# Fitting a minibinder to Cas6/Csy4

How can a small helical protein hold a surface that mixes oily side chains, exposed backbone and charges of both signs? Nonpolar groups favor burial, while polar groups need a partner to replace the water they give up. That is the problem posed by this site on the bacterial type I-F CRISPR-associated endoribonuclease Cas6/Csy4.

Target sequence: MRPEHYVTIEVLGSEKGGGFPRPVLAGAILRVLHGVFRQHPGRFALALPGSLFSGLRIFAQTREDLDLLVAAVEFHPAVRDYGRIGYPRTVPLDYSGPWKRYSRYRIPTRKSDREPDGRLRRTRIERADQKNLPYFTLSSSSSGQRFRLYFEVIENAAPSMECQPDSYGFSVASRPFSLPDLP

Starting 68-residue minibinder: DRQEEIEFAIEGLRILNELFEANPAKAYAHFAPSLTVPDLREFVERLGDPEVTREFEKFLRLFRAAQQ

This is the structural model for those sequences.
């Protein structure tokens, strides 16, 4: 997917958000977006413009992909009540501004941890905490269990032509990508 | 609708409570910059739901403990 179009969902704070902190509100909206992203693998990438959790910016190759996304989520209570969907925009063809990478920091599951006693998983969690990494708290759609989705923000990343986002819209280590850091 | 707000509030408060219990310092750093307790109290009071109120009272205890 080439990140040629974008739409921003503003995360409404204390004015409309019932006093909840923005990471909670942003997480609720992202959970709804994830439901659409997993139905359209690789077509939607996520950026967090401005202060973390103040907005969710979704990139896609076409305006039609963004129209599909908006139509799917705009009436969901979490988006309707705690977000504000902006007008879809085009990335300028000659964009020369900064790029950011929003890289998922994966915590191995117990099944995927090849170390005894879950040592790899424990070490990754400890490193995430030591780095004070930002995170979303989300619920698994299959189990309903809450989990933390940690991520890293790499400023001034090299531009990418192609994005291969995961089902939450993040860059992954095996196929890293960056996005235009538009105002 | 009011039931949708109640379900949202319960989930949001349970997220807060779970994280504040597990690691108060990290939860405080993560949530406090955009948390407005007076607005949250007003929201909880407007809903008038017993489960939301119980979760909010638990949150207040955990939040106050994390400030120390």
């Amino acid at each position: 997917m080439r990140p040629e179009h974008y739409v921003t969902i503003e995360v409404l704070g204390s004015e409309k958000g019932g006093g909840f902190p923005r990471p909670v509100l942003a997480g609720a909206i992202l959970r709804v977006l994830h439901g659409v992203f997993r139905q359209h693998p690789g077509r939607f990438a996520l950026a967090l413009p401005g202060s973390l959790f103040s907005g969710l910016r979704i990139f896609a190759q076409t305006r039609e992909d963004l129209d599909l996304l908006v139509a799917a989520v705009e009436f969901h209570p979490a988006v309707r009540d705690y977000g504000r969907i902006g007008y879809p925009r085009t990335v300028p063809l000659d964009y020369s501004g900064p790029w950011k990478r929003y890289s998922r920091y994966r915590i191995p599951t117990r099944k995927s941890d090849r170390e005894p006693d879950g040592r790899l998983r424990r070490t990754r969690i400890e490193r995430a905490d030591q780095k004070n990494l930002p995170y979303f708290t989300l619920s698994s759609s299959s189990s309903g269990q809450r989990f933390r989705l940690y991520f890293e923000v790499i400023e001034n990343a090299a531009p990418s032509m192609e994005c291969q986002p995961d089902s939450y819209g993040f860059s992954v280590a095996s196929r890293p990508f960056s996005l235009p850091d538009l105002p | 609708d009011r039931q949708e707000e109640i379900e949202f509030a319960i989930e949001g408060l349970r997220i807060l409570n779970e994280l504040f219990e597990a690691n108060p310092a990290k939860a405080y750093a993560h949530f406090a910059p955009s948390l407005t307790v007076p607005d949250l109290r007003e929201f909880v009071e407007r809903l008038g739901d017993p489960e939301v109120t119980r979760e909010f009272e638990k949150f207040l205890r955990l939040f106050r403990a994390a400030q120390q």

All structures and binding outcomes here come from computation, and none from measurement. Each trial edits the template, meaning the best design so far, and is compared with it.

## The nonpolar patch and its rim

How does F8V/T36S fare against the target, compared with the starting template?

Prediction: It fares far worse. In the template, Phe8 on binder helix 1 rests against target Phe20, Leu25 and Tyr82, while the binder's loop residue Thr36 touches target Ser14 and pairs backbones with Gly19. The variant has no reliable modelled placement. Losing the large ring plausibly leaves a gap, though the edits are not separated.

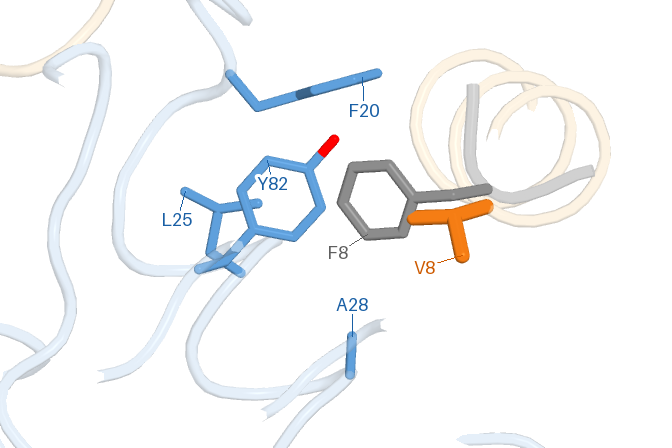
F8V beside target Phe20, Leu25 and Tyr82, with the old side chain gray, the new one orange and target residues blue. Only one of the repeated predictions is pictured each time, with dashes for its possible hydrogen bonds; the discussion ignores those that don't recur across predictions.

Should E4S/S34N bind worse than the template?

Prediction: Yes, worse. Glu4 on binder helix 1 forms a salt bridge with target Arg80, which the short, neutral serine only grazes. In the binder's loop, Asn34 touches target Pro21 and Pro23 but lacks the hydrogen bond that serine makes to the backbone of target Arg22. Either loss could matter.

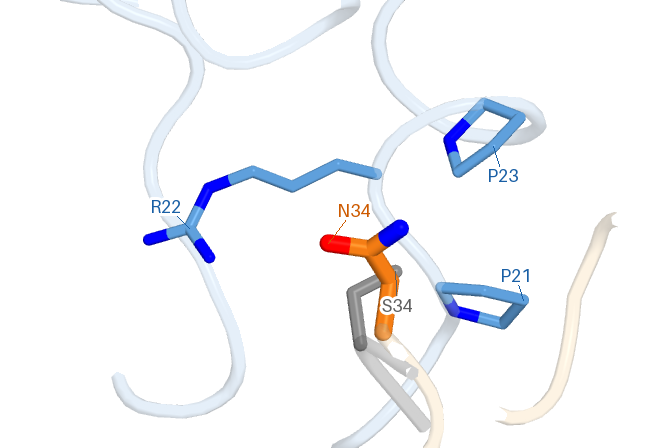
S34N with target Pro21, Arg22 and Pro23.

If K26N/L40Y were made, would it lose grip on the target?

Prediction: Yes, its grip would loosen greatly. Lys26 on binder helix 2 pairs with target Asp129, and Leu40 on helix 3 lies against target Gly19 and Phe20. Asparagine removes the charge and tyrosine may crowd the target's loop, but the variant yields no trustworthy arrangement in which to check either idea.

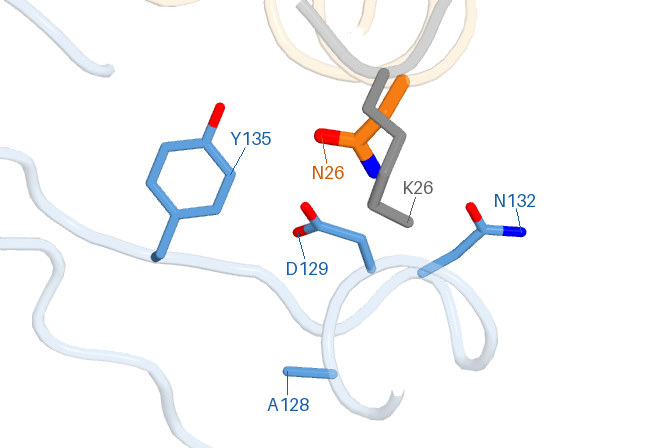
K26N near target Asp129, Asn132 and Tyr135.

How does K26R/D39V compare with the template?

Prediction: It fares better. Binder Arg26 keeps the salt bridge to target Asp129, reaches Asn132 and Tyr135, and hydrogen-bonds to the backbone of Leu133, as suits arginine's broad, donor-rich tip. On binder helix 3, position 39 trades contact with target Ser14 for Glu15, Gly18 and Gly19, and sheds a negative charge near that glutamate. Both edits may help, and both enter the template.

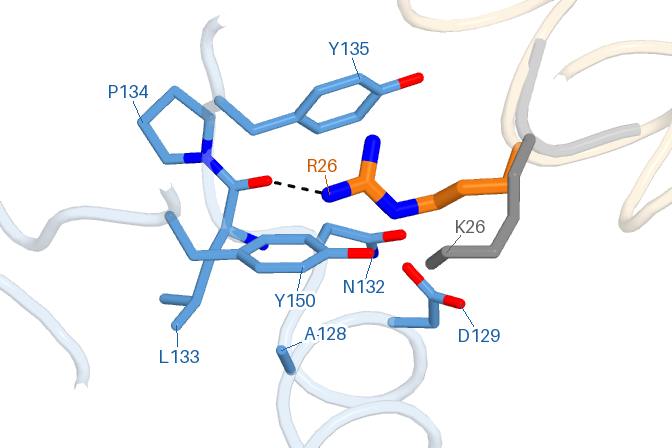
K26R among target Asp129, Asn132, Leu133 and Tyr135.

Should we expect L40W to bind worse than this new template?

Prediction: Yes, far worse. Tryptophan keeps leucine's contacts with target Gly19 and Phe20 and adds Pro21. Some contacts appear elsewhere too, but binder Thr36 loses its backbone bond to target Gly19, and binder Leu16 and Leu19 leave target Phe20 and Tyr135, respectively. The bulky ring seems to push its neighbors out of position.

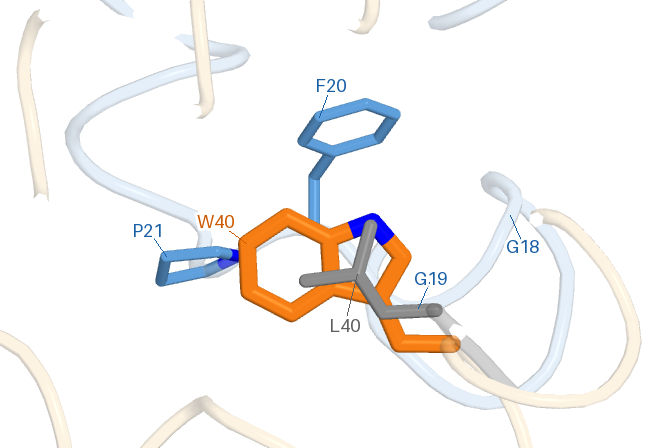
L40W against target Gly19, Phe20 and Pro21.

Would F8M/F31V loosen the binder's hold?

Prediction: Yes, its hold would loosen. Binder Met8 keeps target Tyr82 but leaves Phe20 and Leu25 for Pro77 and Ala78. On binder helix 2, Phe31 spans target Pro21, Pro23 and Val24, whereas valine reaches only Pro21. Binder His30 also loses its hydrogen bond to the backbone of target Tyr135. Neither replacement appears to cover the surface as a ring does.

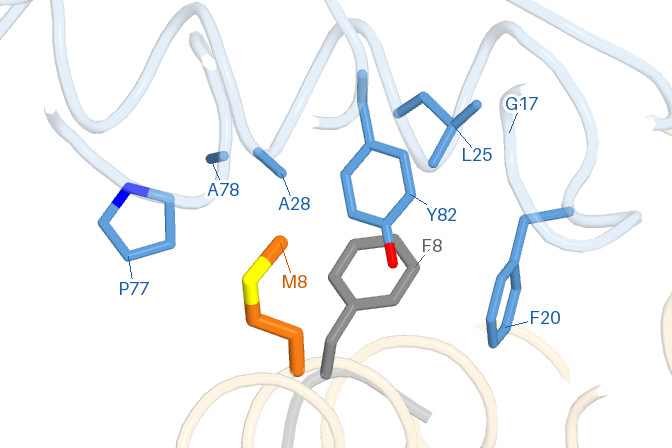
F8M with target Phe20, Leu25, Pro77, Ala78 and Tyr82.

## The binder's loop and second helix

How does T36N fare beside the template?

Prediction: It fares better. Both threonine and asparagine at this binder loop position pair backbones with target Gly19. The hydrogen bonds that binder Thr36 and Ser34 make to target Ser14 in the template disappear, so the contacts do not explain the gain. T36N is carried forward.

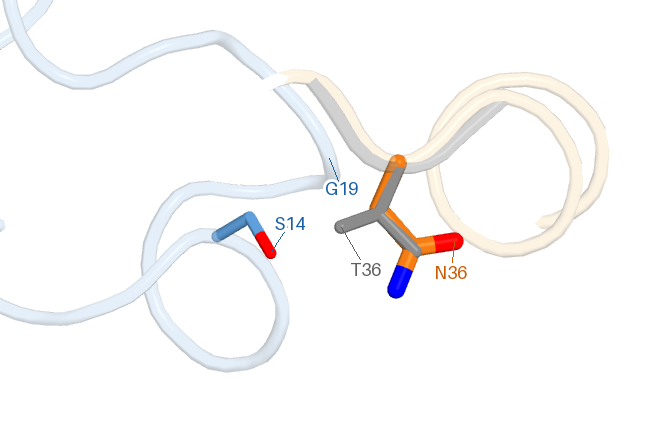
T36N beside target Ser14 and Gly19.

Is R26K/H30Q likely to bind worse than the template?

Prediction: Yes, much worse. Binder His30, on helix 2, nestles against target Pro23, Phe53 and Tyr135 and bonds to the Tyr135 backbone, while glutamine hardly reaches them. Binder Lys26 retains only the salt bridge to target Asp129. Together the edits probably weaken this helix's anchorage.

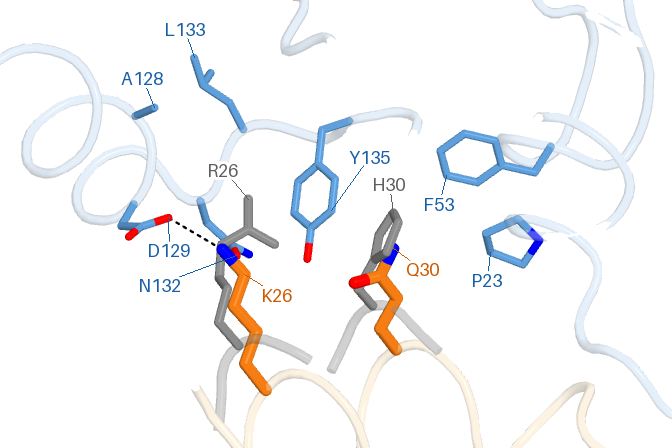
R26K/H30Q with target Pro23, Phe53, Asp129 and Tyr135.

Would a binder carrying L13V/F31Y lose grip?

Prediction: Yes, its grip would loosen sharply. Position 13 on binder helix 1 still touches target Phe20, and binder Tyr31 still covers target Pro21, Pro23 and Val24. The losses lie elsewhere: binder Leu19 leaves target Arg148, and binder His30 loses its backbone partner. A shift in seating is plausible, but neither edit can be singled out.

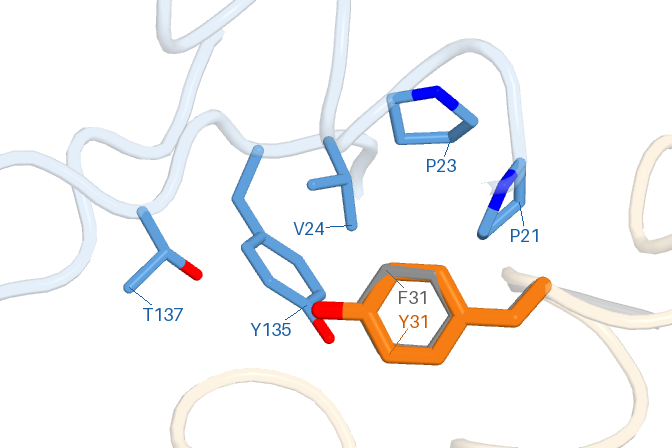
F31Y near target Pro21, Pro23 and Val24.

How does E11S/R26K do against the target?

Prediction: It does worse than the template. Serine is too short and uncharged to keep the salt bridge between Glu11, on binder helix 1, and target Arg146. Binder Lys26 touches target Asp129 and hydrogen-bonds to Asn132, but lacks arginine's salt bridge and its contacts with target Leu133 and Tyr135. The lost charge pairs may share the blame.

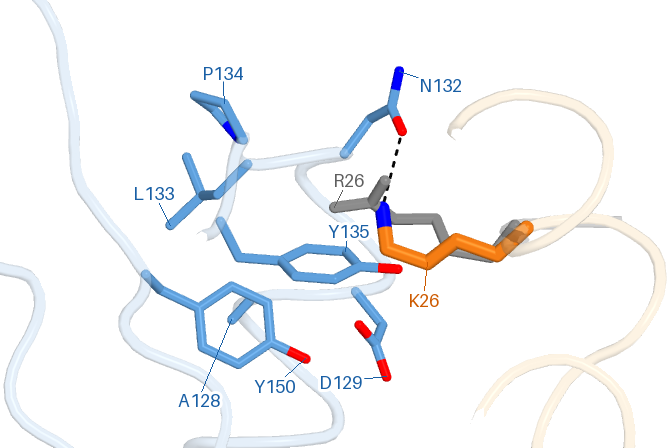
R26K among target Asp129, Asn132, Leu133 and Tyr135.

Should S34T/E42R bind less well than the template?

Prediction: No, it should bind better. Binder Thr34 preserves the hydrogen bond to the backbone of target Arg22, though it gives up Pro21. On binder helix 3, Glu42 has no lasting partner, whereas arginine forms a salt bridge with target Glu15. Binder His30 and Phe31 also gain contact with target Pro134 and Tyr135, respectively. The charge reversal is an appealing explanation, but it is not tested alone. Both edits join the template.

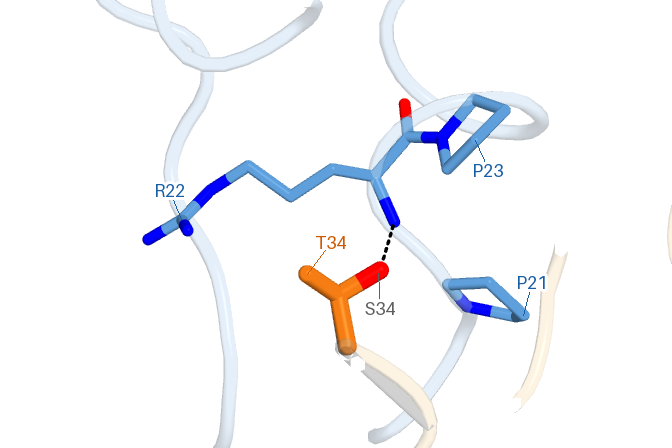
S34T with target Pro21, Arg22 and Pro23.

## The rings facing the target

If we made H30M/F31I, would the binder's grip slacken?

Prediction: Yes, by a large margin. Binder Met30 touches target Pro23 and Tyr135 but loses Phe53, Pro134 and the backbone hydrogen bond, which its side chain cannot donate. Binder Ile31 keeps only target Pro21. Nonpolar character alone seems a poor substitute for this pair of flat rings.

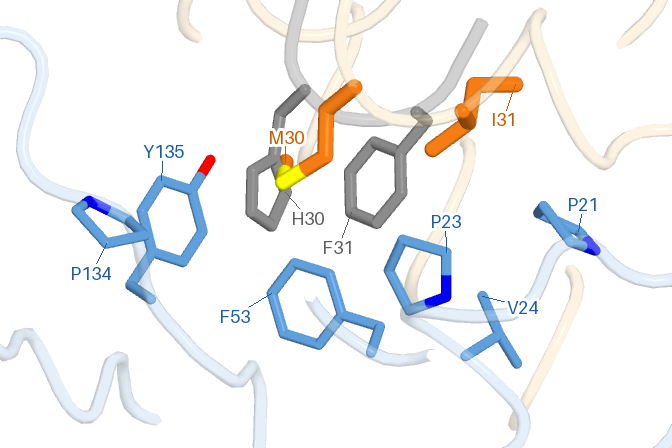
H30M/F31I facing target Pro21, Pro23, Phe53 and Tyr135.

How does F8L/L35N fare relative to the template?

Prediction: It fares far worse. The edits remove the binder ring that covers target Phe20, Leu25 and Tyr82, and put an amide where the binder's loop residue Leu35 meets target Pro21. No dependable bound structure emerges, so poorer nonpolar burial remains an inference.

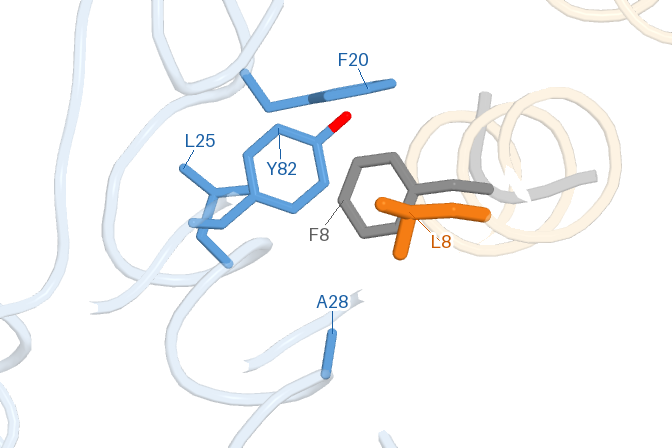
F8L beside target Phe20, Leu25 and Tyr82.

Should H30R, on its own, bind worse than the template?

Prediction: Yes, far worse. Arginine still touches target Tyr135 and bonds to its backbone, yet loses Pro23, Phe53 and Pro134. Binder Arg26 and Phe31 also part from target Tyr135. The hydrogen bond is apparently not enough without histidine's compact fit.

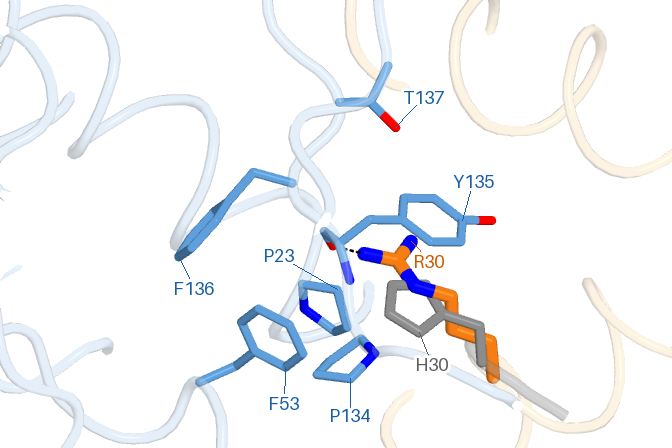
H30R with target Pro23, Phe53, Pro134 and Tyr135.

Would I15E/F31Y cost the binder some grip?

Prediction: No, its grip stays about the same. Ile15 on binder helix 1 touches target Thr137; glutamate keeps that contact, adds a hydrogen bond there and reaches target Val24. Binder Tyr31 retains the ring's contacts and also bonds to target Thr137. The new bonds may only repay the cost of taking polar groups out of water. Tyr31 thus seems tolerable in this company, although it fares badly alongside L13V. The template is unchanged.

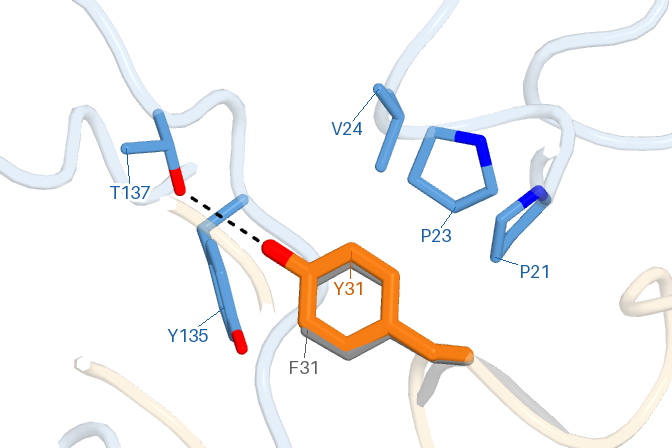
F31Y with target Pro23, Val24, Tyr135 and Thr137.

How does F8Y measure up to the template?

Prediction: It fares worse. The binder's ring still meets target Phe20, Leu25 and Tyr82, and tyrosine adds a hydrogen bond to the backbone of target Gly17. The contacts alone do not account for the decline; perhaps the hydroxyl costs more to bury than its bond returns.

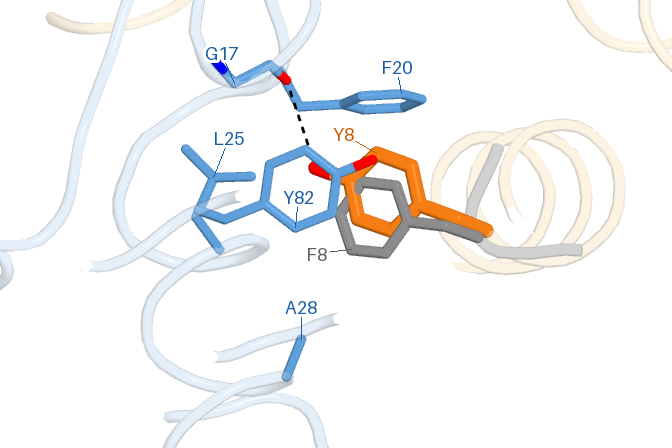
F8Y near target Gly17, Phe20, Leu25 and Tyr82.

## The whole interface

The best design carries K26R/S34T/T36N/D39V/E42R. It is predicted to bind far better than the start, with a confidently modelled interface.

Final sequence: DRQEEIEFAIEGLRILNELFEANPARAYAHFAPTLNVPVLRRFVERLGDPEVTREFEKFLRLFRAAQQ

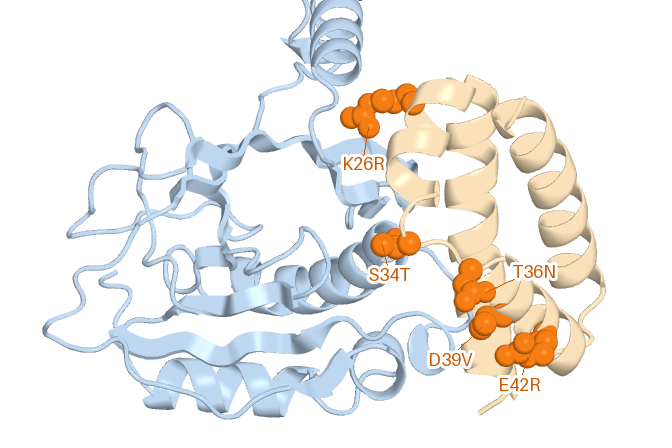
The final complex, with the target pale blue, the binder pale orange and side chains that differ from the start as orange spheres.

What, then, does this target want? The predictions favor a closely fitted nonpolar center. Binder Phe8, Leu13, Leu16, Leu40 and Phe43 surround target Phe20, while binder Phe31 and Leu35 cover target Pro21. Single edits support phenylalanine over tyrosine at binder position 8, leucine over tryptophan at 40, and histidine over arginine at 30, where a small ring both packs and hydrogen-bonds.

Around that center, they favor complementary charges: binder Arg26 and Arg42 opposite target Asp129 and Glu15, and binder Glu4 and Glu11 opposite target Arg80 and Arg146. These preferences rest on paired edits, as do those for a small hydroxyl side chain at binder position 34 and valine at 39. Asparagine at 36 is favored on its own, for reasons the contacts leave open.

The predictions argue against replacing the binder's central rings with nonaromatic side chains, enlarging position 40, stripping charge pairs from the rim, or assuming that an extra hydrogen bond will improve a snug nonpolar fit.